Engineer: The target is a four helix bundle protein from Cyanophyceae, and the binder is an antibody Fv, with each chain numbered straight through from its first residue.

Target: MSTIHDFKDLKIWQKGMEIAEKCYFLTKLFPKDELYGMVQQIRRAAASIPANIAEGYGRRSTPEYIRFLNIAQGSINELQTHILLSQRVGLSNQKDLDLIRGCLRSIICYIQAP

Starting antibody, heavy and light chains: VH: QVQLQESGPGLVKPSETLSLTCTVSGGSISDLIFSWGWIRQPPGKGLEWIGSIDGFGNTYYNPSLKSRVTISVDTSKNQFSLKMNSMTAADTAVYYCARIRLGNYSPSSTGVSYFFGYWGQGTLVTVSS VL: QSALTQPPSVSGAPGQRVAISCTGSSANIGAGYGVHWYQQLPRTAPKLLIYGNNRRPSGVPDRFSGSQSGTSASLVITGLQPEDEADYFCQSTDDSLKSGVFGTGTKVTVL

A model of the two together, with the target as the first chain:
Amino acid sequence: MSTIHDFKDLKIWQKGMEIAEKCYFLTKLFPKDELYGMVQQIRRAAASIPANIAEGYGRRSTPEYIRFLNIAQGSINELQTHILLSQRVGLSNQKDLDLIRGCLRSIICYIQAP
Amino acid sequence: QVQLQESGPGLVKPSETLSLTCTVSGGSISDLIFSWGWIRQPPGKGLEWIGSIDGFGNTYYNPSLKSRVTISVDTSKNQFSLKMNSMTAADTAVYYCARIRLGNYSPSSTGVSYFFGYWGQGTLVTVSS
Amino acid sequence: QSALTQPPSVSGAPGQRVAISCTGSSANIGAGYGVHWYQQLPRTAPKLLIYGNNRRPSGVPDRFSGSQSGTSASLVITGLQPEDEADYFCQSTDDSLKSGVFGTGTKVTVL
């Protein structure tokens, strides 16, 4: 048996939670008229990343795990789009974008490792 | 820099059981995105998949061999093993262990693609009396 | 088990282009499971050469390229070198086996 006994032991899940936390902190700074716009969209996409990793783990097979990692990749792409758009329309700055993108890259590299 | 090394006997008598072990270094056998498999190649012939085991312990076997094959894992030694019962001369082959990477490389496919990224050097098993 | 069909051999002079076909079915290549290629030098283990139809792992020269169309795939070697003389196997996934299915193999001879 492995040293992994729960989805919380997975480093990519822990990184996904870190991303979600950073997105919640970032979007607290958004104007209140974005509460049901960009704030909601960013938080939903960010939370979906660790949620899908945990779901895949719970399916207890590598093919199902990979299927849910690919769903998490879709949420990563959605989040990147929203973060980039938020910068272009002046809701966030390059420093915040770079921080979140760095965390996303580590998950992407794991999912795409040959 | 993952490396795989087969070990076990090179000679097996007819009707006996082959037992091979693959030792993994430079990576963990418990990594959930990989599976671990056995492939064989009769001398001068092609490659035949035998079976695999994933990080959750699920096994998958070639249907033509399934009745006599068992694949298992020893996580404490970072090893996985092949047992094949009722060996015959037709089973004489080079036996390889390999790390299997799973992924979806087609937008239209619901299934997961498999490729063998890292192979052991192979060990010849001869079935002879 | 079924195999993917490859020509038994192909040959070319140094610097030339050779192509190796790999023919499958709707249950494997035609289902979109991607095609992978392995090079097996004499008396050595196979080595991953191409994965996911056309992707090269690190260290594989760009003179090796792959493609897939319909139920078939192709490996192309341009600028053929003497060290390319080897056996080449294609591989895909069979939906019913949840595992790999290999091609019959092609010997490349450099003249």
């Amino acid at each position: 048996m492995s040293t992994i006994h729960d989805f919380k032991d997975l480093k990519i899940w822990q990184k996904g939670m870190e991303i979600a936390e950073k997105c919640y902190f970032l979007t607290k700074l958004f104007p209140k008229d974005e509460l049901y716009g960009m704030v909601q969209q960013i938080r939903r996409a960010a939370a979906s990343i660790p949620a899908n990793i945990a779901e895949g783990y719970g399916r207890r097979s590598t093919p199902e795990y990979i299927r849910f990692l690919n769903i998490a990749q879709g949420s990563i792409n959605e989040l990147q789009t929203h973060i980039l758009l938020s910068q272009r329309v002046g809701l966030s700055n390059q420093k915040d974008l770079d921080l979140i993108r760095g965390c996303l890259r580590s998950i992407i590299c794991y999912i795409q490792a040959p | 820099q993952v490396q795989l090394q087969e070990s076990g006997p090179g000679l097996v008598k007819p009707s006996e059981t082959l037992s091979l072990t693959c030792t993994v270094s430079g990576g963990s056998i418990s990594d959930l995105i990989f599976s671990w498999g056995w492939i064989r190649q009769p001398p001068g012939k092609g490659l035949e998949w035998i079976g695999s085991i994933d990080g959750f312990g699920n096994t998958y076997y070639n249907p033509s061999l399934k009745s006599r094959v068992t694949i298992s894992v020893d996580t404490s030694k970072n090893q996985f093993s092949l047992k094949m019962n009722s060996m015959t001369a037709a089973d004489t082959a080079v036996y390889y262990c390999a790390r299997i990477r799973l992924g979806n490389y087609s937008p239209s496919s619901t299934g997961v693609s498999y490729f063998f990224g890292y192979w052991g050097q192979g060990t010849l098993v001869t079935v002879s009396s | 088990q079924s195999a993917l069909t490859q020509p038994p051999s192909v040959s070319g002079a140094p610097g030339q282009r050779v192509a190796i076909s790999c023919t499958g079915s709707s249950a494997n290549i035609g289902a979109g499971y991607g095609v992978h290629w392995y090079q097996q030098l004499p008396r050595t283990a196979p080595k991953l050469l191409i994965y996911g139809n056309n992707r090269r792992p690190s260290g594989v020269p760009d003179r090796f390229s792959g493609s897939q169309s319909g139920t078939s795939a192709s490996l192309v070697i341009t600028g053929l070198q003497p060290e390319d003389e080897a056996d080449y196997f294609c591989q895909s996934t069979d939906d019913s086996l949840k595992s790999g299915v290999f091609g019959t193999g092609t010997k490349v001879t450099v003249l």

Every structure and every outcome discussed here is computed, and no binding has been measured.

The first variant joins two heavy-chain swaps, F56M and N104S. Phe56, in CDR-H2, lies against target residues Tyr57, Arg60, Ser61, Thr62 and Tyr65. Asn104, in CDR-H3, only grazes target Asn70. Does the pair compromise binding relative to the starting design?

Analyst: Yes, the predictions say it compromises binding badly, so the starting design remains the current lead. Met56 keeps only Arg60 and Ser61, and Ser104 has no lasting contact. Heavy-chain Leu32 and Asn58 lose hydrogen bonds to Thr62 and Arg60, and Asp54 no longer rests on Thr62, though Phe34 gains Ala113. Methionine is greasy but has no aromatic ring, which probably suits the two target tyrosines less well. With two swaps made together, the blame can't be divided.

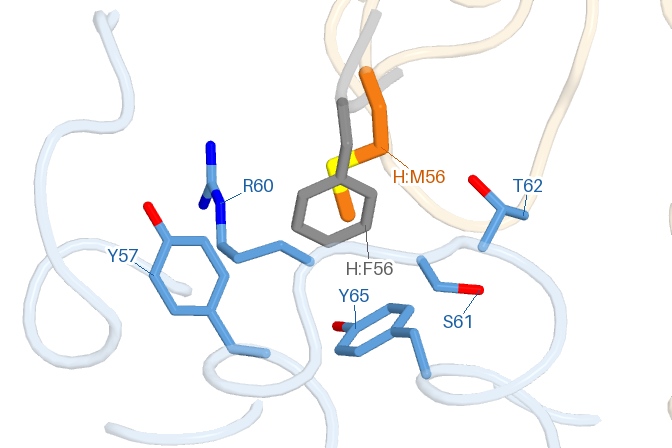
Heavy-chain F56M, with the old side chain in gray, the new one in orange and target residues Tyr57, Arg60, Ser61, Thr62 and Tyr65 in blue. Each close-up shows one of several predicted models, with close polar atoms joined by dashes; the text goes by what most predictions agree on, which may be fewer bonds.

Engineer: Next is heavy-chain F56H alone, at the same CDR-H2 position and with the same five target residues around the old phenylalanine. Does it favour or disfavour binding to the target?

Analyst: It disfavours binding, by a plain margin in the predictions, and the current lead stays. His56 still touches Arg60 and Ser61 and adds a hydrogen bond to the backbone of Ser61, but contact with Tyr57, Thr62 and Tyr65 is gone. So are the hydrogen bonds from heavy-chain Leu32 to Thr62 and from Asn58 to Arg60. Histidine is aromatic, but smaller and more polar than phenylalanine, so it probably fills this greasy patch less well.

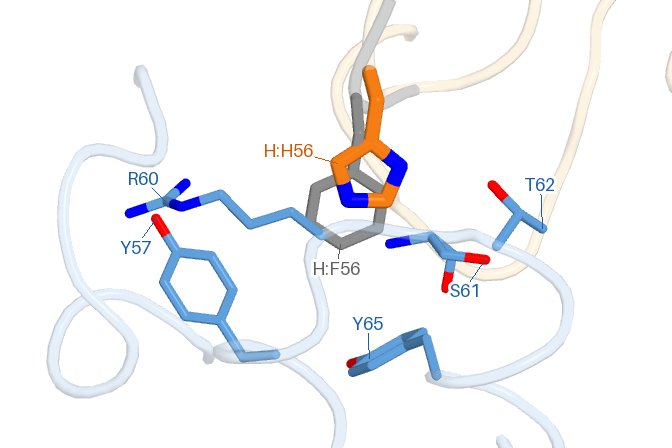
Heavy-chain F56H, drawn with target residues Tyr57, Arg60, Ser61, Thr62 and Tyr65.

Engineer: Now heavy-chain G103T, in CDR-H3. Gly103 makes only a marginal contact with target Ile66. Will the swap let the antibody engage the target more strongly?

Analyst: No, about as strongly, as far as the predictions can tell, and it isn't carried forward. Thr103 has no lasting contact of its own, and the backbone hydrogen bond from heavy-chain Leu32 to target Thr62 disappears. Since the old residue contributed so little, a small side chain here probably has little to gain or lose.

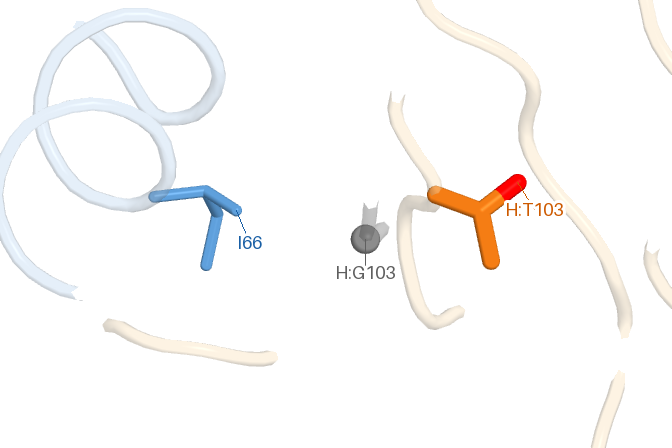
Heavy-chain G103T, drawn with target residue Ile66.

Engineer: The next variant pairs two CDR-H1 swaps in the heavy chain, S30D and I33S. Ser30 just reaches target Ser2, while Ile33 sits against target Tyr65, Ile66 and Tyr110. Does this compromise binding relative to the current lead?

Analyst: Yes, severely, according to the predictions, and the lead is unchanged. The modelled complex is too uncertain for its contacts to be read. A likely factor is that Ser33 is small and polar where isoleucine gave the target's tyrosines and Ile66 a greasy partner. S30D changes alongside it, though, so its share is unknown.

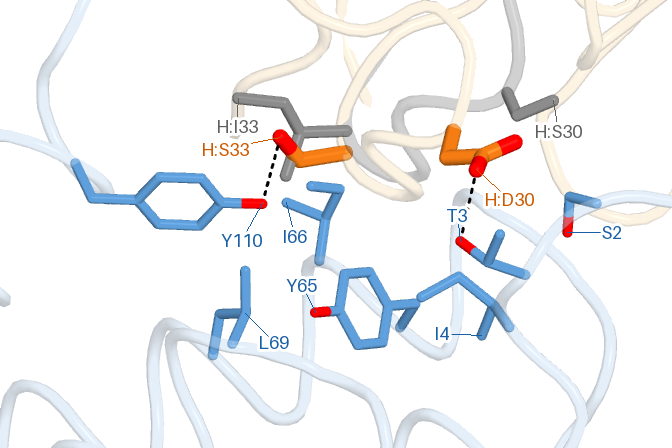
Heavy-chain S30D and I33S, drawn with target residues Ser2, Thr3, Ile4, Tyr65, Ile66, Leu69 and Tyr110.

Engineer: Heavy-chain D31T comes next, also in CDR-H1. Asp31 hydrogen-bonds to target Tyr110. Would you say the swap favours or disfavours binding?

Analyst: It favours binding, by a plain predicted margin, and this variant becomes the current lead. Thr31 makes no lasting contact, so the bond to Tyr110 is lost, while the backbone of heavy-chain Gly55 gains a hydrogen bond to target Thr62. One bond traded for another doesn't really explain the gain.

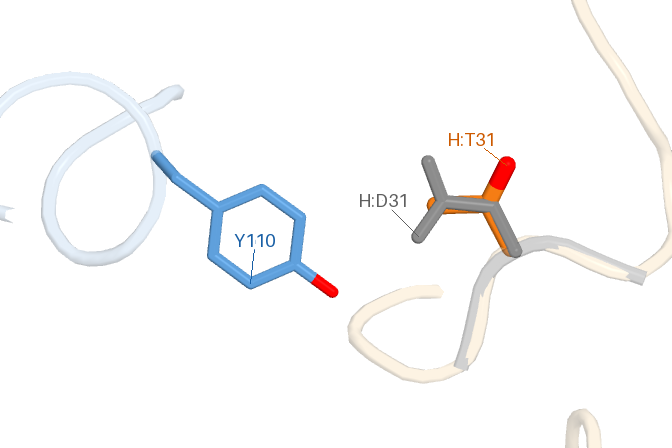
Heavy-chain D31T, drawn with target residue Tyr110.

Engineer: On that lead, two CDR-H2 swaps in the heavy chain are made together: D54Y and F56Q. The Asp54 side chain hydrogen-bonds to the backbone of target Thr62 and also rests against that residue. Phe56 still covers Tyr57, Arg60, Ser61, Thr62 and Tyr65. Will this variant engage the target more strongly?

Analyst: No, far less strongly in the predictions, so the lead with Thr31 stands. The pose is again too unsure to give reliable contacts. Glutamine is polar and has no ring, so it probably makes a poor stand-in for phenylalanine, but this pair can't show how much of the loss belongs to either swap.

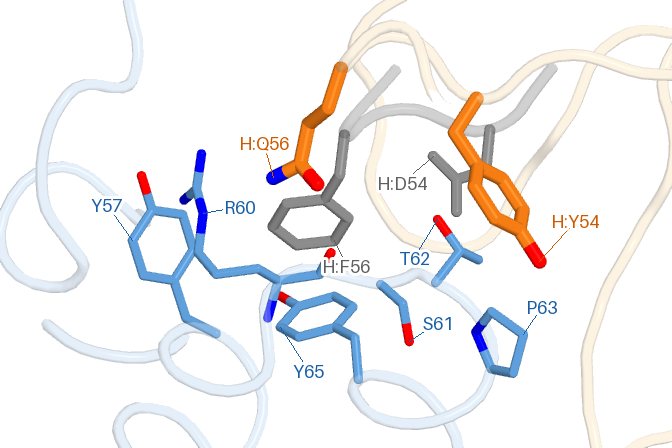
Heavy-chain D54Y and F56Q laid onto the earlier design's pose, drawn with target residues Tyr57, Arg60, Ser61, Thr62, Pro63 and Tyr65.

Engineer: Two CDR-H3 swaps in the heavy chain now, N104L and F115L. In the current lead Asn104 has no lasting contact, and Phe115 lies against target Pro114. Does the pair compromise binding?

Analyst: No, it's an improvement, a plain one by prediction, and both swaps are carried forward. Leu104 now touches target Asn70, and heavy-chain Val112 gains Ile66. Against that, Leu115 lets go of Pro114, and Arg99 loses its hydrogen bond to the backbone of the same residue. Extra greasy contact around Ile66 may help, but neither leucine can be credited separately.

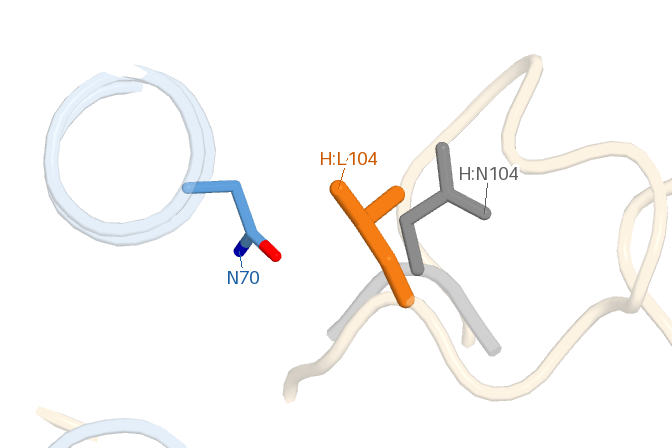
Heavy-chain N104L, drawn with target residue Asn70.

Engineer: Staying in CDR-H3, the next variant is heavy-chain Y114L. Tyr114 has only a slight contact with target Pro63. Does the swap favour or disfavour binding?

Analyst: It disfavours binding, plainly, in the predictions, and the lead doesn't change. Leu114 has no lasting contact. Elsewhere in the heavy chain, Ile33 loses Ile66, Leu102 loses Pro63 and Gly55 loses its bond to Thr62, while Asp54 gains a hydrogen bond to Thr62 and Arg101 gains contact with Ala113. Tyr114 touches so little of the target that its value may lie in supporting the loop, which leucine, lacking the ring and hydroxyl, may do less well.

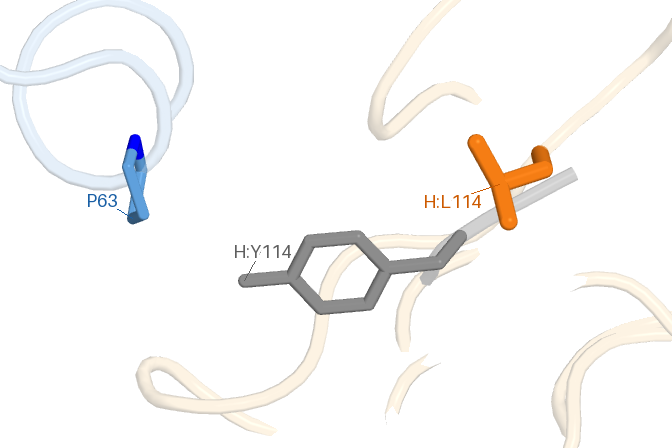
Heavy-chain Y114L, drawn with target residue Pro63.

Engineer: Here is heavy-chain D54Y by itself. Asp54 still bonds through its side chain to the backbone of target Thr62 and rests against it. Will tyrosine let the antibody engage the target more strongly?

Analyst: No, much less strongly, the predictions say, and the lead holds. Tyr54 still leans on Thr62, but the old side-chain hydrogen bond is gone, as are those from heavy-chain Gly55 to Thr62 and from Asn58 to Arg60. Tyrosine is much bulkier than aspartate and probably disturbs the close fit of this loop. So D54Y is enough for a large predicted loss without F56Q, which doesn't clear F56Q.

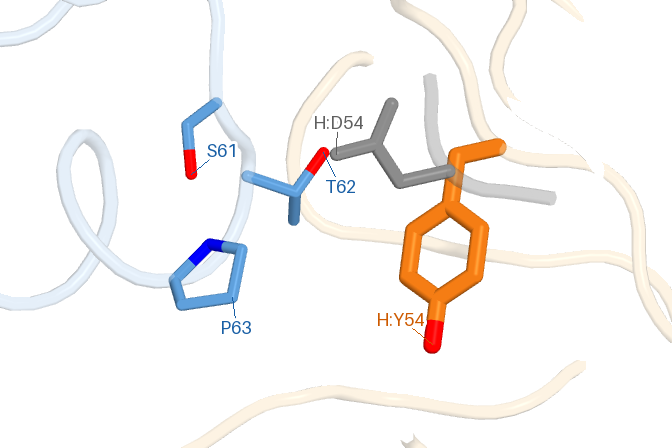
Heavy-chain D54Y, drawn with target residues Ser61, Thr62 and Pro63.

Engineer: Back to CDR-H1 for heavy-chain L32E. Leu32 sits against target Tyr57 and Tyr65, and its backbone hydrogen-bonds to Thr62. Does the swap compromise binding relative to the current lead?

Analyst: Yes, it plainly compromises it in the predictions, and Leu32 stays. The contacts alone would suggest otherwise: Glu32 keeps both tyrosines and the backbone bond, and adds Leu10 and a hydrogen bond to Tyr110. The likely cost is placing a negative charge in a largely greasy setting, which a contact list doesn't show.

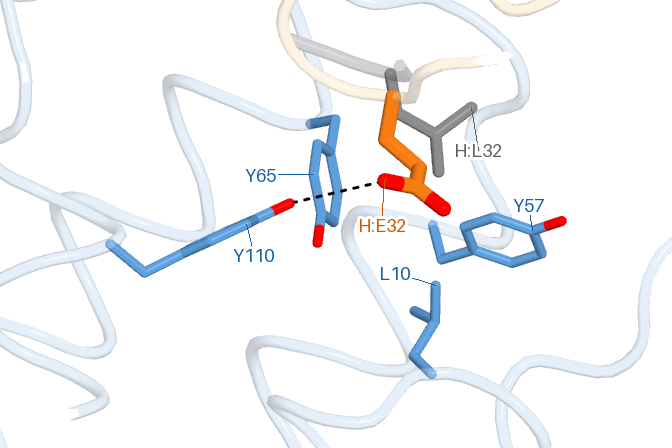
Heavy-chain L32E, drawn with target residues Leu10, Tyr57, Tyr65 and Tyr110.

Engineer: The next variant combines heavy-chain S30F in CDR-H1 with S106G in CDR-H3. Ser30 only brushes target Ser2, and Ser106 has no lasting contact. Is binding favoured or disfavoured?

Analyst: It's disfavoured, by a plain predicted margin, and neither swap is kept. Phe30 reaches target Ile4, and Gly106 touches nothing. Meanwhile CDR-H3 loses ground: Leu102 and Val112 both leave Ile66, and Leu104 leaves Asn70. Glycine may loosen that loop, but the pair doesn't reveal which swap is responsible.

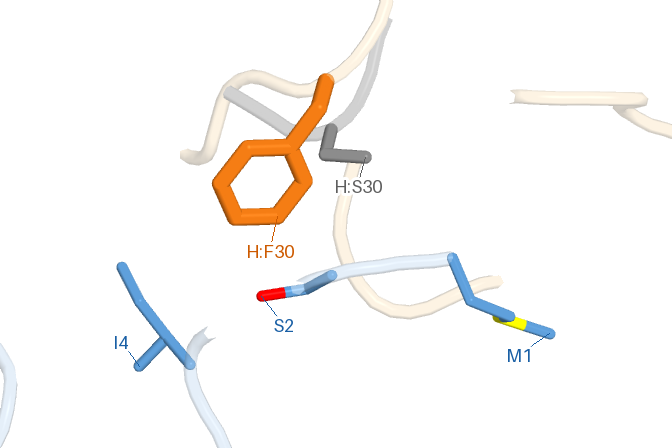
Heavy-chain S30F, drawn with target residues Met1, Ser2 and Ile4.

Engineer: Position 54 again, this time as heavy-chain D54S. The aspartate's contacts are as before, a side-chain bond to the backbone of target Thr62 and contact with that residue. Will serine engage the target more strongly?

Analyst: No, less strongly, by a plain predicted margin, so Asp54 remains. Ser54 only skims Thr62 and no longer bonds to it. Gly55 loses its own bond to Thr62, and heavy-chain Leu102 leaves Ile66. Serine is shorter and uncharged, so it probably can't replace what aspartate does here.

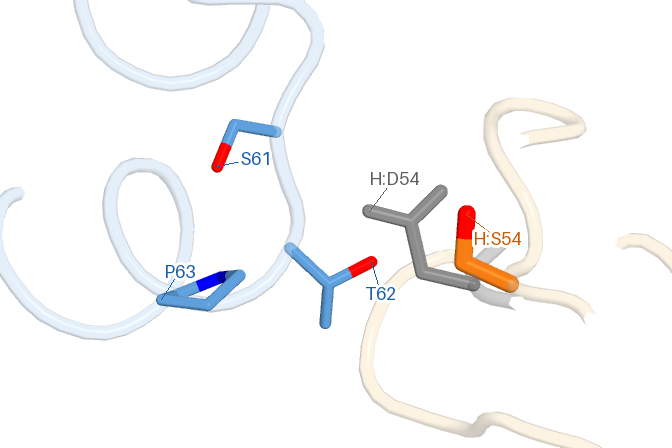
Heavy-chain D54S, drawn with target residues Ser61, Thr62 and Pro63.

Engineer: Now F56N and N58Y together, both in the heavy chain's CDR-H2. Phe56 covers the same five target residues as before, and the Asn58 side chain hydrogen-bonds to the backbone of Arg60. Does the pair compromise binding?

Analyst: Yes, by a large predicted margin, and the lead is unchanged. The model doesn't settle on a trustworthy pose, so there are no new contacts to interpret. Asn56 is small and polar, probably a poor replacement for a broad aromatic ring, but the effect of N58Y can't be separated from it.

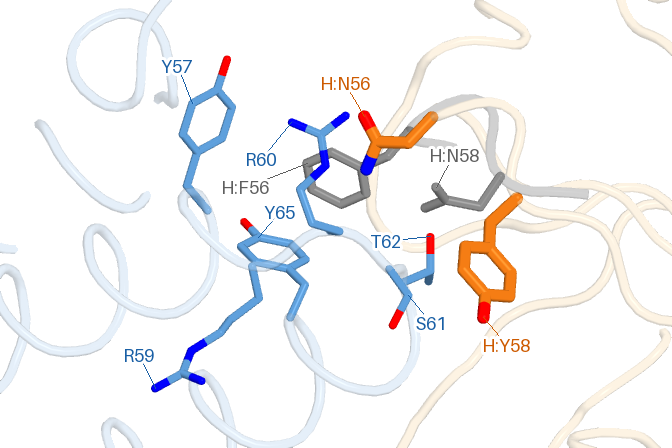
Heavy-chain F56N and N58Y, drawn with target residues Tyr57, Arg59, Arg60, Ser61, Thr62 and Tyr65.

Engineer: In CDR-H3, the next variant carries heavy-chain G103E and V112G. Gly103 has a faint contact with target Ile66, and Val112 lies against Pro63 and Ile66. Does this favour or disfavour binding?

Analyst: It disfavours binding, plainly, by prediction, and the lead stays. Neither new residue makes a lasting contact. Heavy-chain Arg99 regains its bond to the backbone of Pro114 and Leu104 reaches Ile66, but Leu102 loses Thr62. Glycine has no side chain to replace valine's greasy contact, a likely part of the loss, though G103E may contribute too.

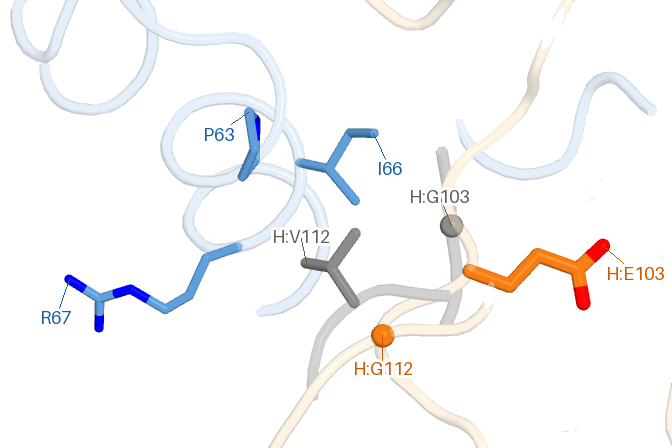
Heavy-chain G103E and V112G, drawn with target residues Pro63, Ile66 and Arg67.

Engineer: Turning to the light chain, A31D is in CDR-L1, where Ala31 has no lasting target contact. Will it let the antibody engage the target more strongly?

Analyst: No, about as strongly in the predictions, and it isn't adopted. Asp31 of the light chain makes no lasting contact either. The position probably sits too far from the target for the new charge to matter much.

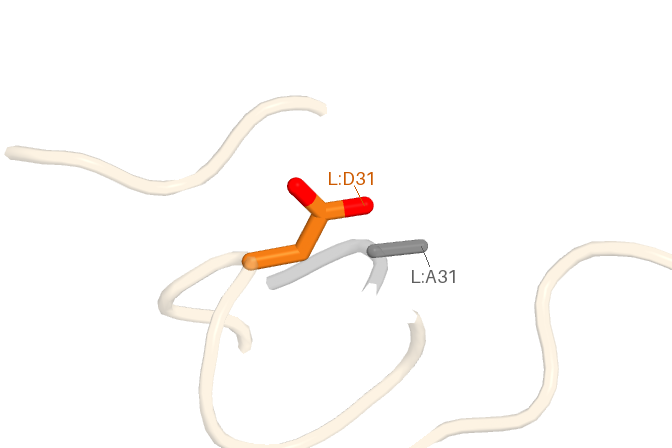
Light-chain A31D, with no target residue close enough to be drawn.

Engineer: Heavy-chain S30F returns, now paired with S35A, both in CDR-H1. Ser30 again only brushes target Ser2, and Ser35 has no lasting contact. Does this pair compromise binding relative to the current lead?

Analyst: No, it's a plain improvement in the predictions, and both swaps join the lead. The antibody also shifts on the target. Phe30 now lies against target His5, Asp9 and Leu10, while Ala35 touches nothing. Heavy-chain Ser28 reaches Lys11, Thr31 bonds to Tyr110 and Leu32 gains Leu10. In exchange, Leu32 and Asp54 lose their bonds to Thr62, and Ile33 leaves Ile66. A large aromatic residue at 30 probably helps hold this new position, but S35A came with it, and S30F fared poorly alongside S106G.

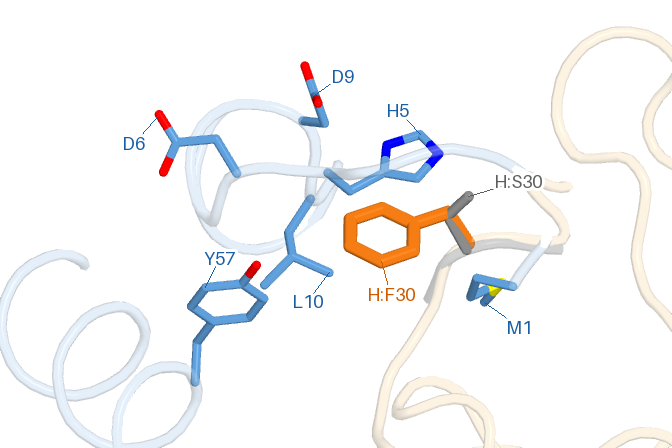
Heavy-chain S30F, with the old antibody laid onto the new pose and target residues Met1, His5, Asp6, Asp9, Leu10 and Tyr57.

Engineer: From that lead, heavy-chain F30H in CDR-H1 is combined with I53L in CDR-H2. Phe30 has the contacts just described, and Ile53 has none that last. Is binding favoured or disfavoured?

Analyst: It's disfavoured, by a plain predicted margin, so Phe30 and Ile53 stay. His30 has only weak contact with target Thr3 and Ile4, and Leu53 has none. Heavy-chain Ser28 leaves Lys11, and Thr75 loses both its hydrogen bond and its contact with His5. Histidine's smaller, more polar ring probably anchors this edge less well, although I53L can't be excluded as a cause.

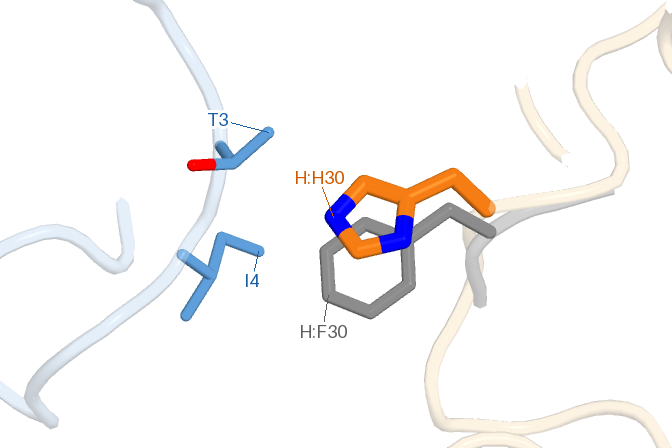
Heavy-chain F30H, with the old antibody laid onto the new pose and target residues Thr3 and Ile4.

Engineer: Which design finishes as the overall best, and how does it compare with the start?

Analyst: It's the lead carrying S30F, D31T, S35A, N104L and F115L, all in the heavy chain. It is predicted to bind far better than the starting design, in a pose the model is confident about.

Final antibody, heavy and light chains: VH: QVQLQESGPGLVKPSETLSLTCTVSGGSIFTLIFAWGWIRQPPGKGLEWIGSIDGFGNTYYNPSLKSRVTISVDTSKNQFSLKMNSMTAADTAVYYCARIRLGLYSPSSTGVSYLFGYWGQGTLVTVSS VL: QSALTQPPSVSGAPGQRVAISCTGSSANIGAGYGVHWYQQLPRTAPKLLIYGNNRRPSGVPDRFSGSQSGTSASLVITGLQPEDEADYFCQSTDDSLKSGVFGTGTKVTVL

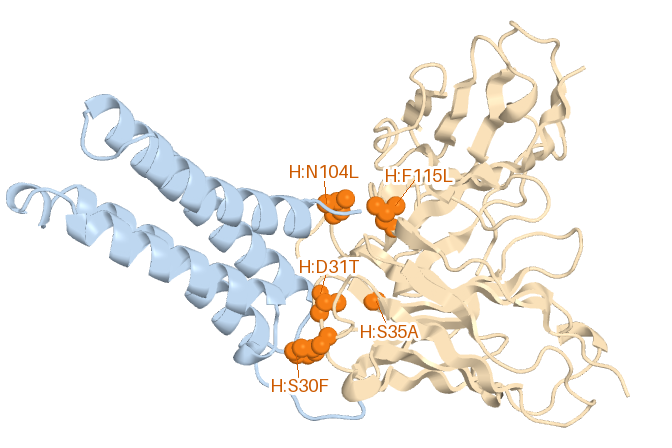
The whole final complex, with the target in pale blue, the antibody in pale orange and the side chains that differ from the start as orange spheres.

Engineer: So what does this target want from a binder?

Analyst: The predictions favor a greasy, partly aromatic heavy-chain surface. In CDR-H1, Leu32 and Ile33 meet target Tyr57, Tyr65, Leu69 and Tyr110. A charge at 32 is disfavoured even when contacts increase, and a small polar residue at 33 looks risky, though it was tried only beside S30D. At 30, phenylalanine seems useful in the final pose, but its partners matter, and its benefit is never isolated.

In CDR-H2, position 56 favors phenylalanine. Histidine alone is worse, and methionine, glutamine and asparagine all sit in losing pairs. Asp54 is best left alone: tyrosine and serine each lose on their own. Its bond to Thr62 is absent from the final pose, however, and position 54 wasn't retested there.

In CDR-H3, Leu102 and Val112 offer greasy contact to Thr62 and Pro63, and Tyr114 is worth keeping despite touching little. Arg99 and Arg101 bond through their side chains to the backbone near the target's C-terminal end, at Ile111, Ala113 and Pro114. Neither arginine was varied, so keeping them is a cautious choice rather than a tested rule. Position 103 and light-chain position 31 tolerate the single swaps tried, with no predicted gain. Above all, avoid putting polar or charged groups into the greasy centre, or bulk at position 54.